Designing a minibinder against a bacterial MPN domain-containing protein

A phenylalanine sits on a helix of the target, a bacterial MPN domain-containing protein, offering its aromatic ring to a binder. A valine and two arginines follow it along the helix, with a strand and a proline-bearing loop nearby. All structures and binding outcomes here come from prediction, and none has been measured.

Target sequence: MLKLEIPGYIFEDMLEQARAEAPIECCGILAGRNGRAEKLYKMANAEHRRDHFMMEPEQQFEAVRDIRSSSLDMLAIYHSHPETPARPSAEDIRLALTPNVVYVILSLQPNNGPAVKGFQIDDGTVTSVSVRIVEDQQ

Starting binder, 72 residues: DKTKREFFEFIDELEEELKKYDPEVTKEVREELKELREMVKNGGITAEVGQKLLVIDLKVKRIREEYVKKHQ

This is the structural model for those sequences.
């Protein structure tokens, strides 16, 4: 069963990235162990669009290599919705081709505060996944 | 270039790991790695290459986990 825990300091970094890149969607990868993120891989959005994201392929490769050498698991692929709700668009669903990861959407929609939601997307079928922001461990 | 060389070295590492496992279990992934090499040779590290690498890496991880589980 997929679930995801994100330490507060990682979530803060994701928010900083999303805010700095708005209105362009930001993106990246969360890696860790046992469903808890330990490392954030911020990536350039190769599309540079407000309604699409595509991880820069060379940065994507570098993240995969580092995840393997660090003995971590890829837990989530994330992107931001600077102006829309935290739910996958039709395009997000069509492009969700990586199995067994949580798709995380971080919304900066005005008047609602930031929202983070997770989804499992299997062959066009979307299921909500629990995402919890947790206390940092020392 | 440097990034292509590092990509091919990474593919070499995955292929070396797969030698530990049952050839019938790894057959499909080994073919996918050969295709990925050709794609990079012909067109570099594109978005399609990146996506295929993610899927392949997850398949290798799955195979490793099943191997470890069987041999505990």
């Amino acid at each position: 069963m997929l679930k995801l825990e994100i330490p507060g300091y990682i979530f803060e970094d994701m928010l900083e990235q999303a805010r700095a890149e708005a209105p362009i969607e930001c993106c990246g990868i969360l890696a860790g162990r046992n469903g808890r993120a330990e490392k954030l891989y911020k990536m350039a959005n190769a599309e540079h669009r407000r309604d699409h994201f595509m991880m820069e392929p060379e940065q994507q490769f570098e993240a995969v290599r580092d995840i393997r050498s660090s003995s971590l698991d890829m837990l989530a692929i994330y992107h931001s919705h600077p102006e829309t709700p935290a739910r996958p668009s039709a395009e997000d669903i069509r492009l969700a081709l990586t199995p067994n990861v949580v798709y995380v959407i971080l919304s900066l929609q005005p008047n609602n505060g930031p929202a983070v939601k997770g989804f499992q997307i299997d062959d066009g079928t979307v299921t909500s996944v629990s995402v919890r922001i947790v206390e940092d461990q020392q | 270039d440097k990034t292509k060389r590092e990509f091919f070295e990474f593919i070499d590492e995955l292929e070396e790991e797969l030698k530990k496992y049952d050839p019938e279990v790894t057959k499909e992934v080994r073919e996918e790695l050969k295709e990925l090499r050709e794609m990079v040779k012909n067109g570099g590290i594109t978005a399609e290459v990146g996506q295929k690498l993610l899927v392949i890496d997850l398949k290798v991880k799955r195979i490793r986990e099943e191997y470890v589980k069987k041999h505990q």

The binder's first helix lies against target Phe61, Arg65 and Arg68, while its third runs past target Val64 and Met74. Each trial edits the parent sequence, the best binder so far, and edits are kept only if the result ranks better.

With glutamine in place of Leu58, the design ranks better. The leucine, on the third helix, only grazes the target loop. Glutamine rests against target Met74 and Pro99 and hydrogen-bonds to the backbone of Pro99 and Asn100. Its amide probably satisfies backbone groups that a hydrocarbon cannot, and Gln58 joins the parent sequence.

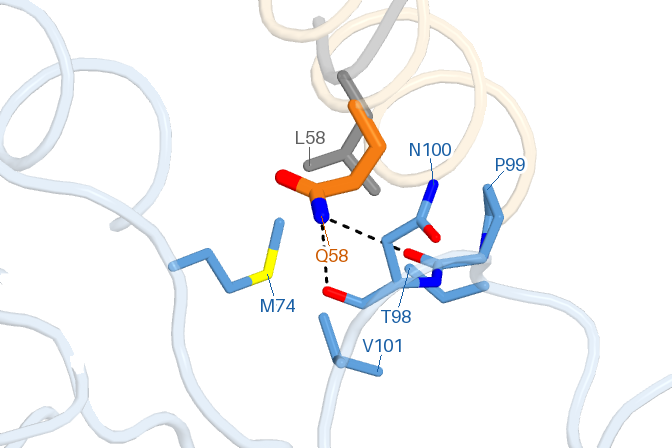
Glutamine (orange) in place of Leu58 (gray), with target residues including Met74, Pro99 and Asn100 in blue. Each close-up shows one of several predicted models, with close polar atoms joined by dashes; the text follows the consensus of the predictions, so the two can differ.

Aspartate in place of Glu65 leaves predicted binding about the same. The shorter side chain withdraws from the like charge of target Asp73 but finds no steady partner, suggesting that this repulsion costs little.

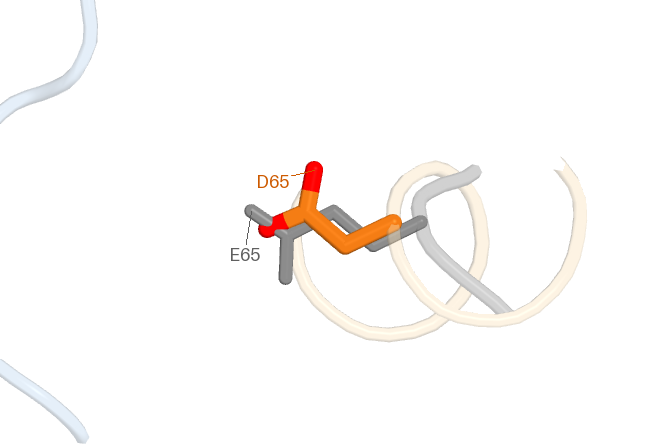
Aspartate in place of Glu65, with no target residue near enough to draw.

Leucine in place of Thr3 makes no real difference to the ranking. Either side chain, early in the first helix, touches target Glu58 and Phe61.

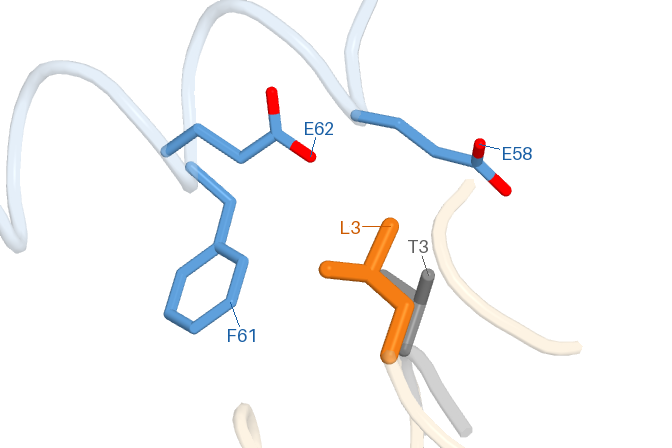
Leucine in place of Thr3, beside target Glu58, Phe61 and Glu62.

Tyrosine in place of Glu6, together with leucine in place of Gln58, ranks far worse. Tyrosine still lies against target Phe61 and Arg65 but loses the salt bridge to the arginine, while leucine gives up the hydrogen bonds to the loop. The first trial implicates the leucine, though the tyrosine may add to the loss.

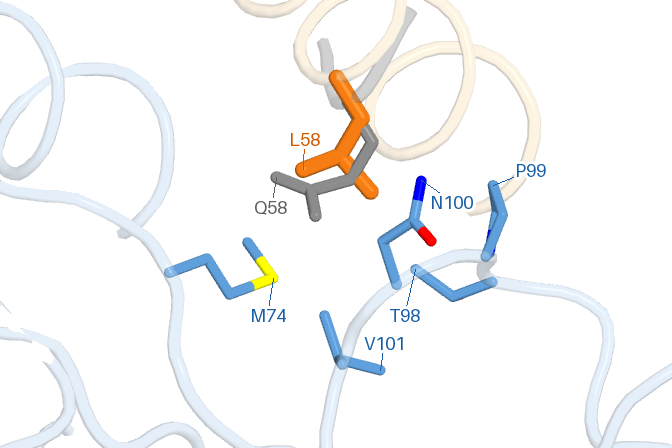
Leucine in place of Gln58, near target Met74, Pro99 and Asn100.

With leucine in place of Ile45, the ranking holds level. This binder loop position keeps target Pro57 and Glu58 and adds Phe61, to no evident benefit.

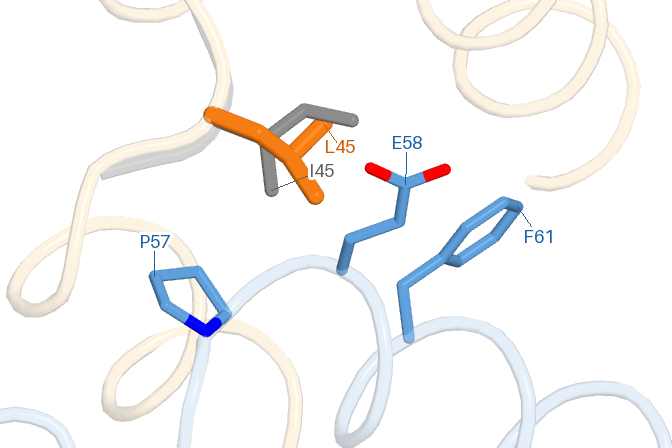
Leucine in place of Ile45, beside target Pro57, Glu58 and Phe61.

Histidine in place of Gly50 weakens predicted binding. The glycine, in the third helix, hydrogen-bonds through its backbone to target Gln60. Histidine instead bonds to the backbone of target Pro57 and touches Phe61, while binder Thr3 loses target Glu58 and binder Ile45 loses both Pro57 and Glu58. The ring may crowd a spot where the chains approach closely.

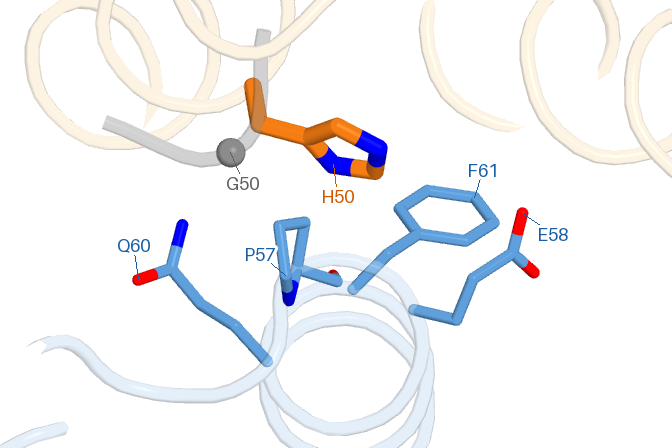
Histidine in place of Gly50, among target Pro57, Glu58, Gln60 and Phe61.

A design with valine in place of Leu54 and glutamine in place of Arg64 ranks worse. Valine keeps target Gln60 and Met74 and adds Thr98, and glutamine removes a like charge near target Arg68, which pairs with binder Asp57. However, binder Gln58 loses its bond to target Asn100. That may outweigh the gains, but neither edit can be singled out.

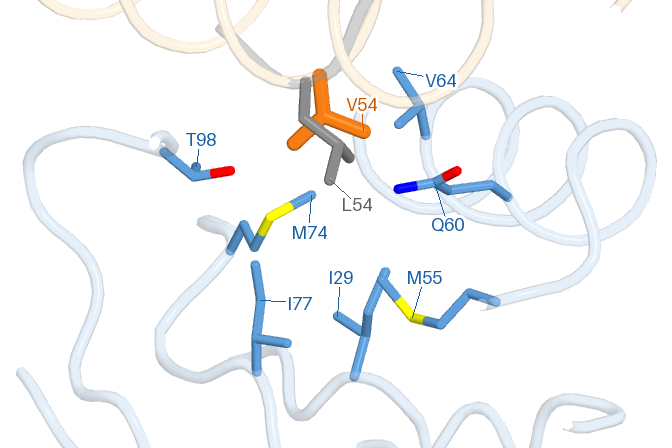
Valine in place of Leu54, near target Gln60, Val64, Met74 and Thr98.

Combining alanine in place of Leu54 with leucine in place of Gln58 gives weaker predicted binding. Alanine hardly reaches target Gln60 and Met74, which Leu54 covers. The bonds from position 58 to the loop disappear again, as does the one from binder Gln51 to target Thr98, so both edits could contribute.

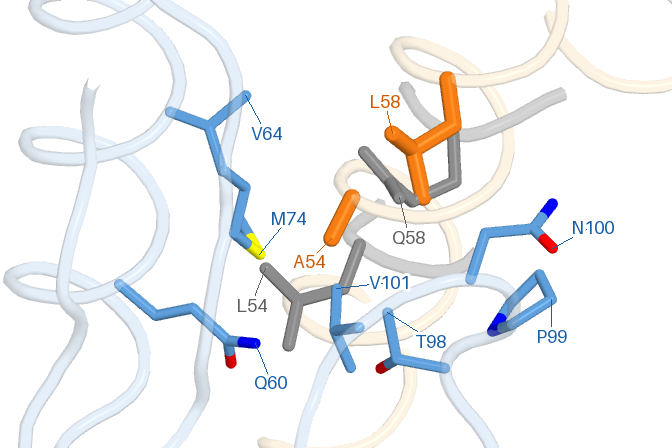
Alanine in place of Leu54 and leucine in place of Gln58, near target Gln60, Met74 and Pro99.

Methionine in place of Thr3 and valine in place of Glu6 leave the ranking essentially unchanged. Methionine adds a contact with target Glu62, and valine stays against target Phe61 and Arg65 without the salt bridge. That bridge looks dispensable, unless the methionine compensates.

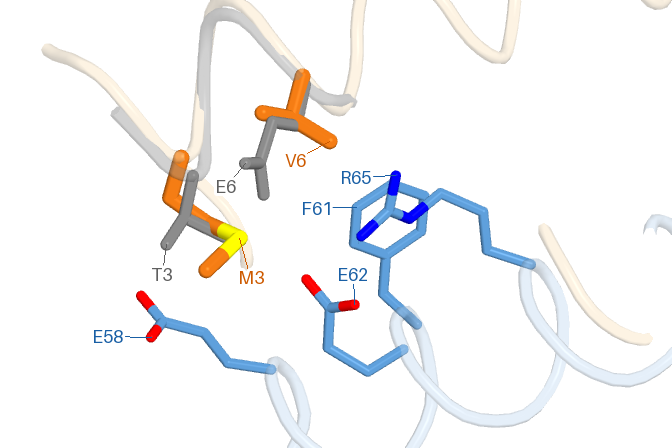
Methionine in place of Thr3 and valine in place of Glu6, beside target Glu58, Phe61, Glu62 and Arg65.

With threonine in place of Leu54 and methionine in place of Arg62, the binder is predicted to bind more tightly. Where leucine simply leans on target Gln60, threonine hydrogen-bonds to it while touching target Val64 and Met74, so its hydroxyl and methyl seem to suit this partly polar spot. Methionine settles against target Pro99 and Asn100, whereas arginine only brushes the latter. The credit cannot be divided, and both edits enter the parent sequence.

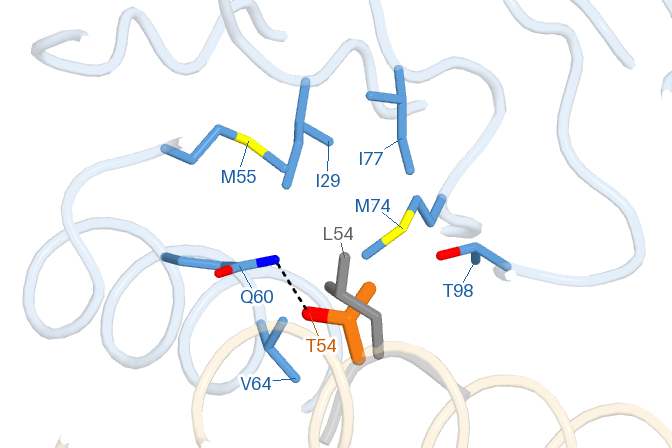
Threonine in place of Leu54, near target Gln60, Val64 and Met74.

On this new parent sequence, leucine in place of Ile45 ranks about the same. It keeps target Pro57 and adds Glu58, another extra contact that earns nothing.

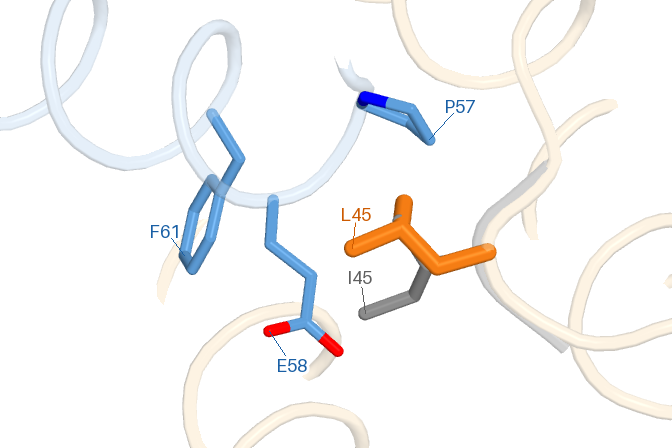
Leucine in place of Ile45, with target Pro57, Glu58 and Phe61.

Leucine in place of Thr3, paired with asparagine in place of Asp57, leaves predicted binding steady. Leucine adds target Phe61, and asparagine keeps target Val64. Salt bridges from binder Glu13 to target Arg68 and from binder Lys61 to target Asp73 vanish without apparent net cost.

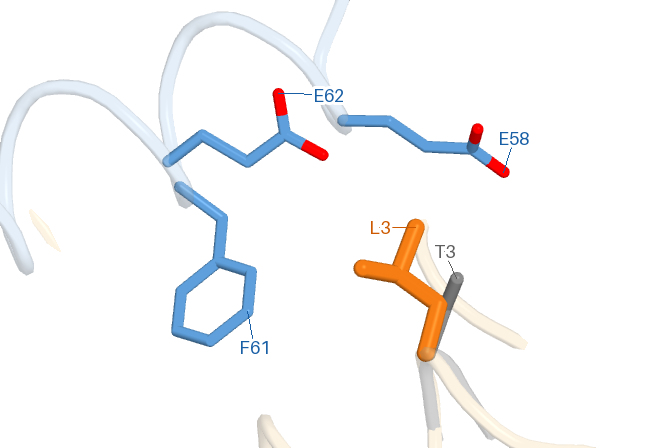
Leucine in place of Thr3, with target Glu58, Phe61 and Glu62.

Asparagine in place of Phe7 ranks far worse. Both residues touch target Phe61, but a small polar amide is presumably a poor substitute for a hydrophobic ring there. Neighbors on the first helix change too, with binder Thr3 losing target Glu58 and binder Glu6 losing target Phe61, so Phe7 may also help seat the helix.

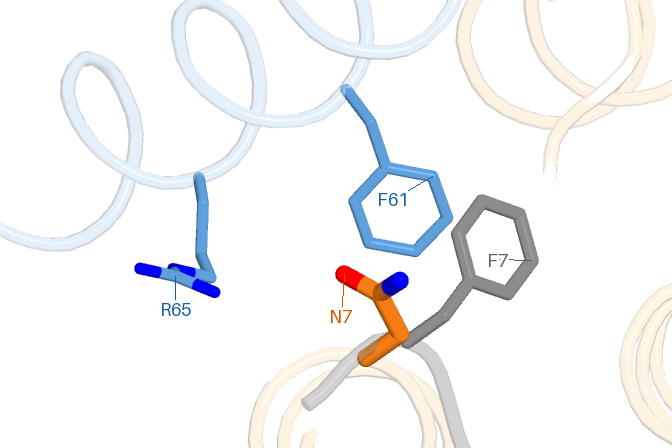
Asparagine in place of Phe7, beside target Phe61 and Arg65.

With leucine in place of Phe7 and glutamate in place of Asp57, the design ranks level with the parent sequence. Leucine maintains the contact with target Phe61, and the longer acid keeps target Val64 while bridging to Arg68, which binder Glu13 releases. Position 7 may need hydrophobicity more than aromaticity, although the glutamate could mask a loss.

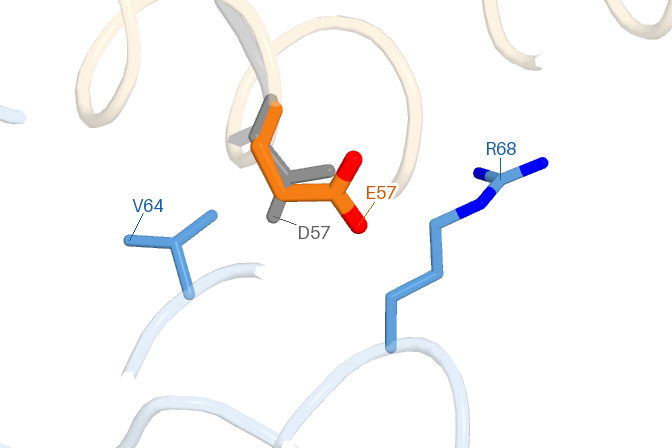
Glutamate in place of Asp57, beside target Val64 and Arg68.

Given tyrosine in place of Glu6 and tryptophan in place of Glu17, the binder is predicted to bind more weakly. The glutamates' salt bridges to target Arg65 and Arg68 go, and tryptophan finds no lasting contact. Binder Glu13 also loses target Arg68, though binder Asp57 picks it up. Stripping acids from the helix facing these arginines is a plausible cause, with each edit's share unknown.

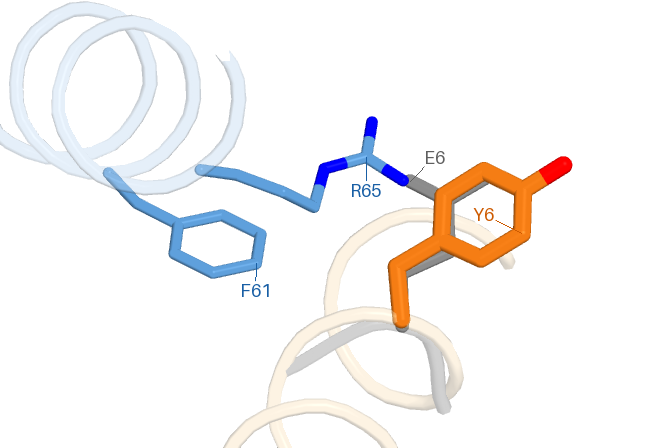
Tyrosine in place of Glu6, beside target Phe61 and Arg65.

Arginine in place of Gln51 and alanine in place of Asp57 bring no appreciable change in rank. Position 51 loses its backbone hydrogen bond to target Gln60, and alanine scarcely reaches target Val64. A new bond from binder Gln58 to the backbone of target Met74 may offset this.

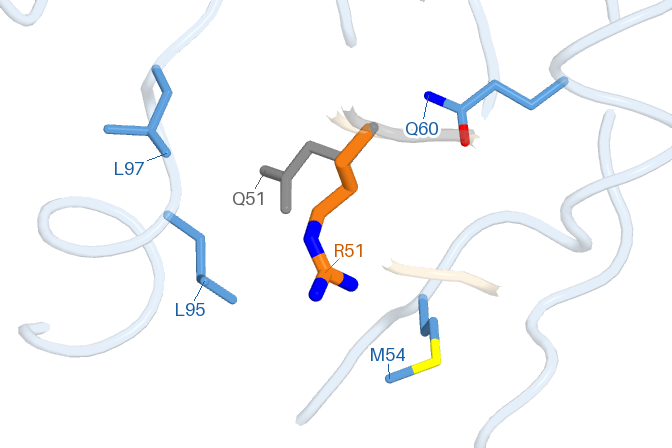
Arginine in place of Gln51, near target Met54, Gln60, Leu95 and Leu97.

The best design overall carries Thr54, Gln58 and Met62. It ranks far better than the start, and its interface is predicted with confidence.

Final sequence: DKTKREFFEFIDELEEELKKYDPEVTKEVREELKELREMVKNGGITAEVGQKLTVIDQKVKMIREEYVKKHQ

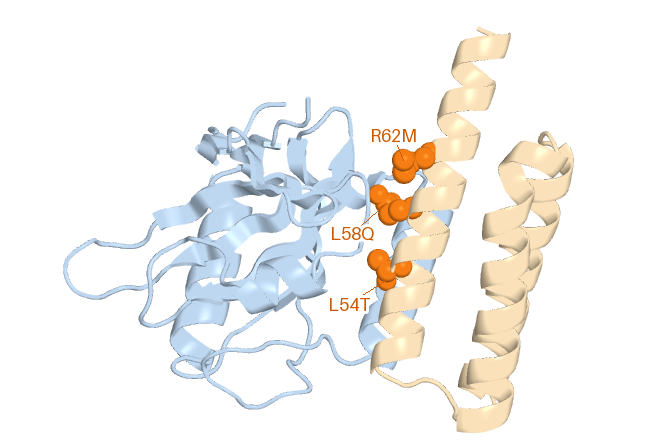
The final complex, with the target pale blue, the binder pale orange and side chains that differ from the start as orange spheres.

On the binder's first helix, the predictions favor hydrophobic cover for target Phe61, supplied by Phe7 and the untested Phe10, with glutamates at 6, 13 and 17 facing target Arg65 and Arg68. On the third helix, they favor glutamine at 58 to bond with the target's loop backbone, plus the pairing of a small hydroxyl-bearing residue at 54, beside target Gln60, with methionine at 62, against target Pro99.

The predictions disfavor a small polar residue at binder position 7, a bulky ring at 50, leucine at 58, and trading the acids at 6 and 17 together for aromatics. Positions 3, 45, 57 and 65 tolerate the substitutions tried, but neither added contacts nor relieved repulsion there strengthens predicted binding.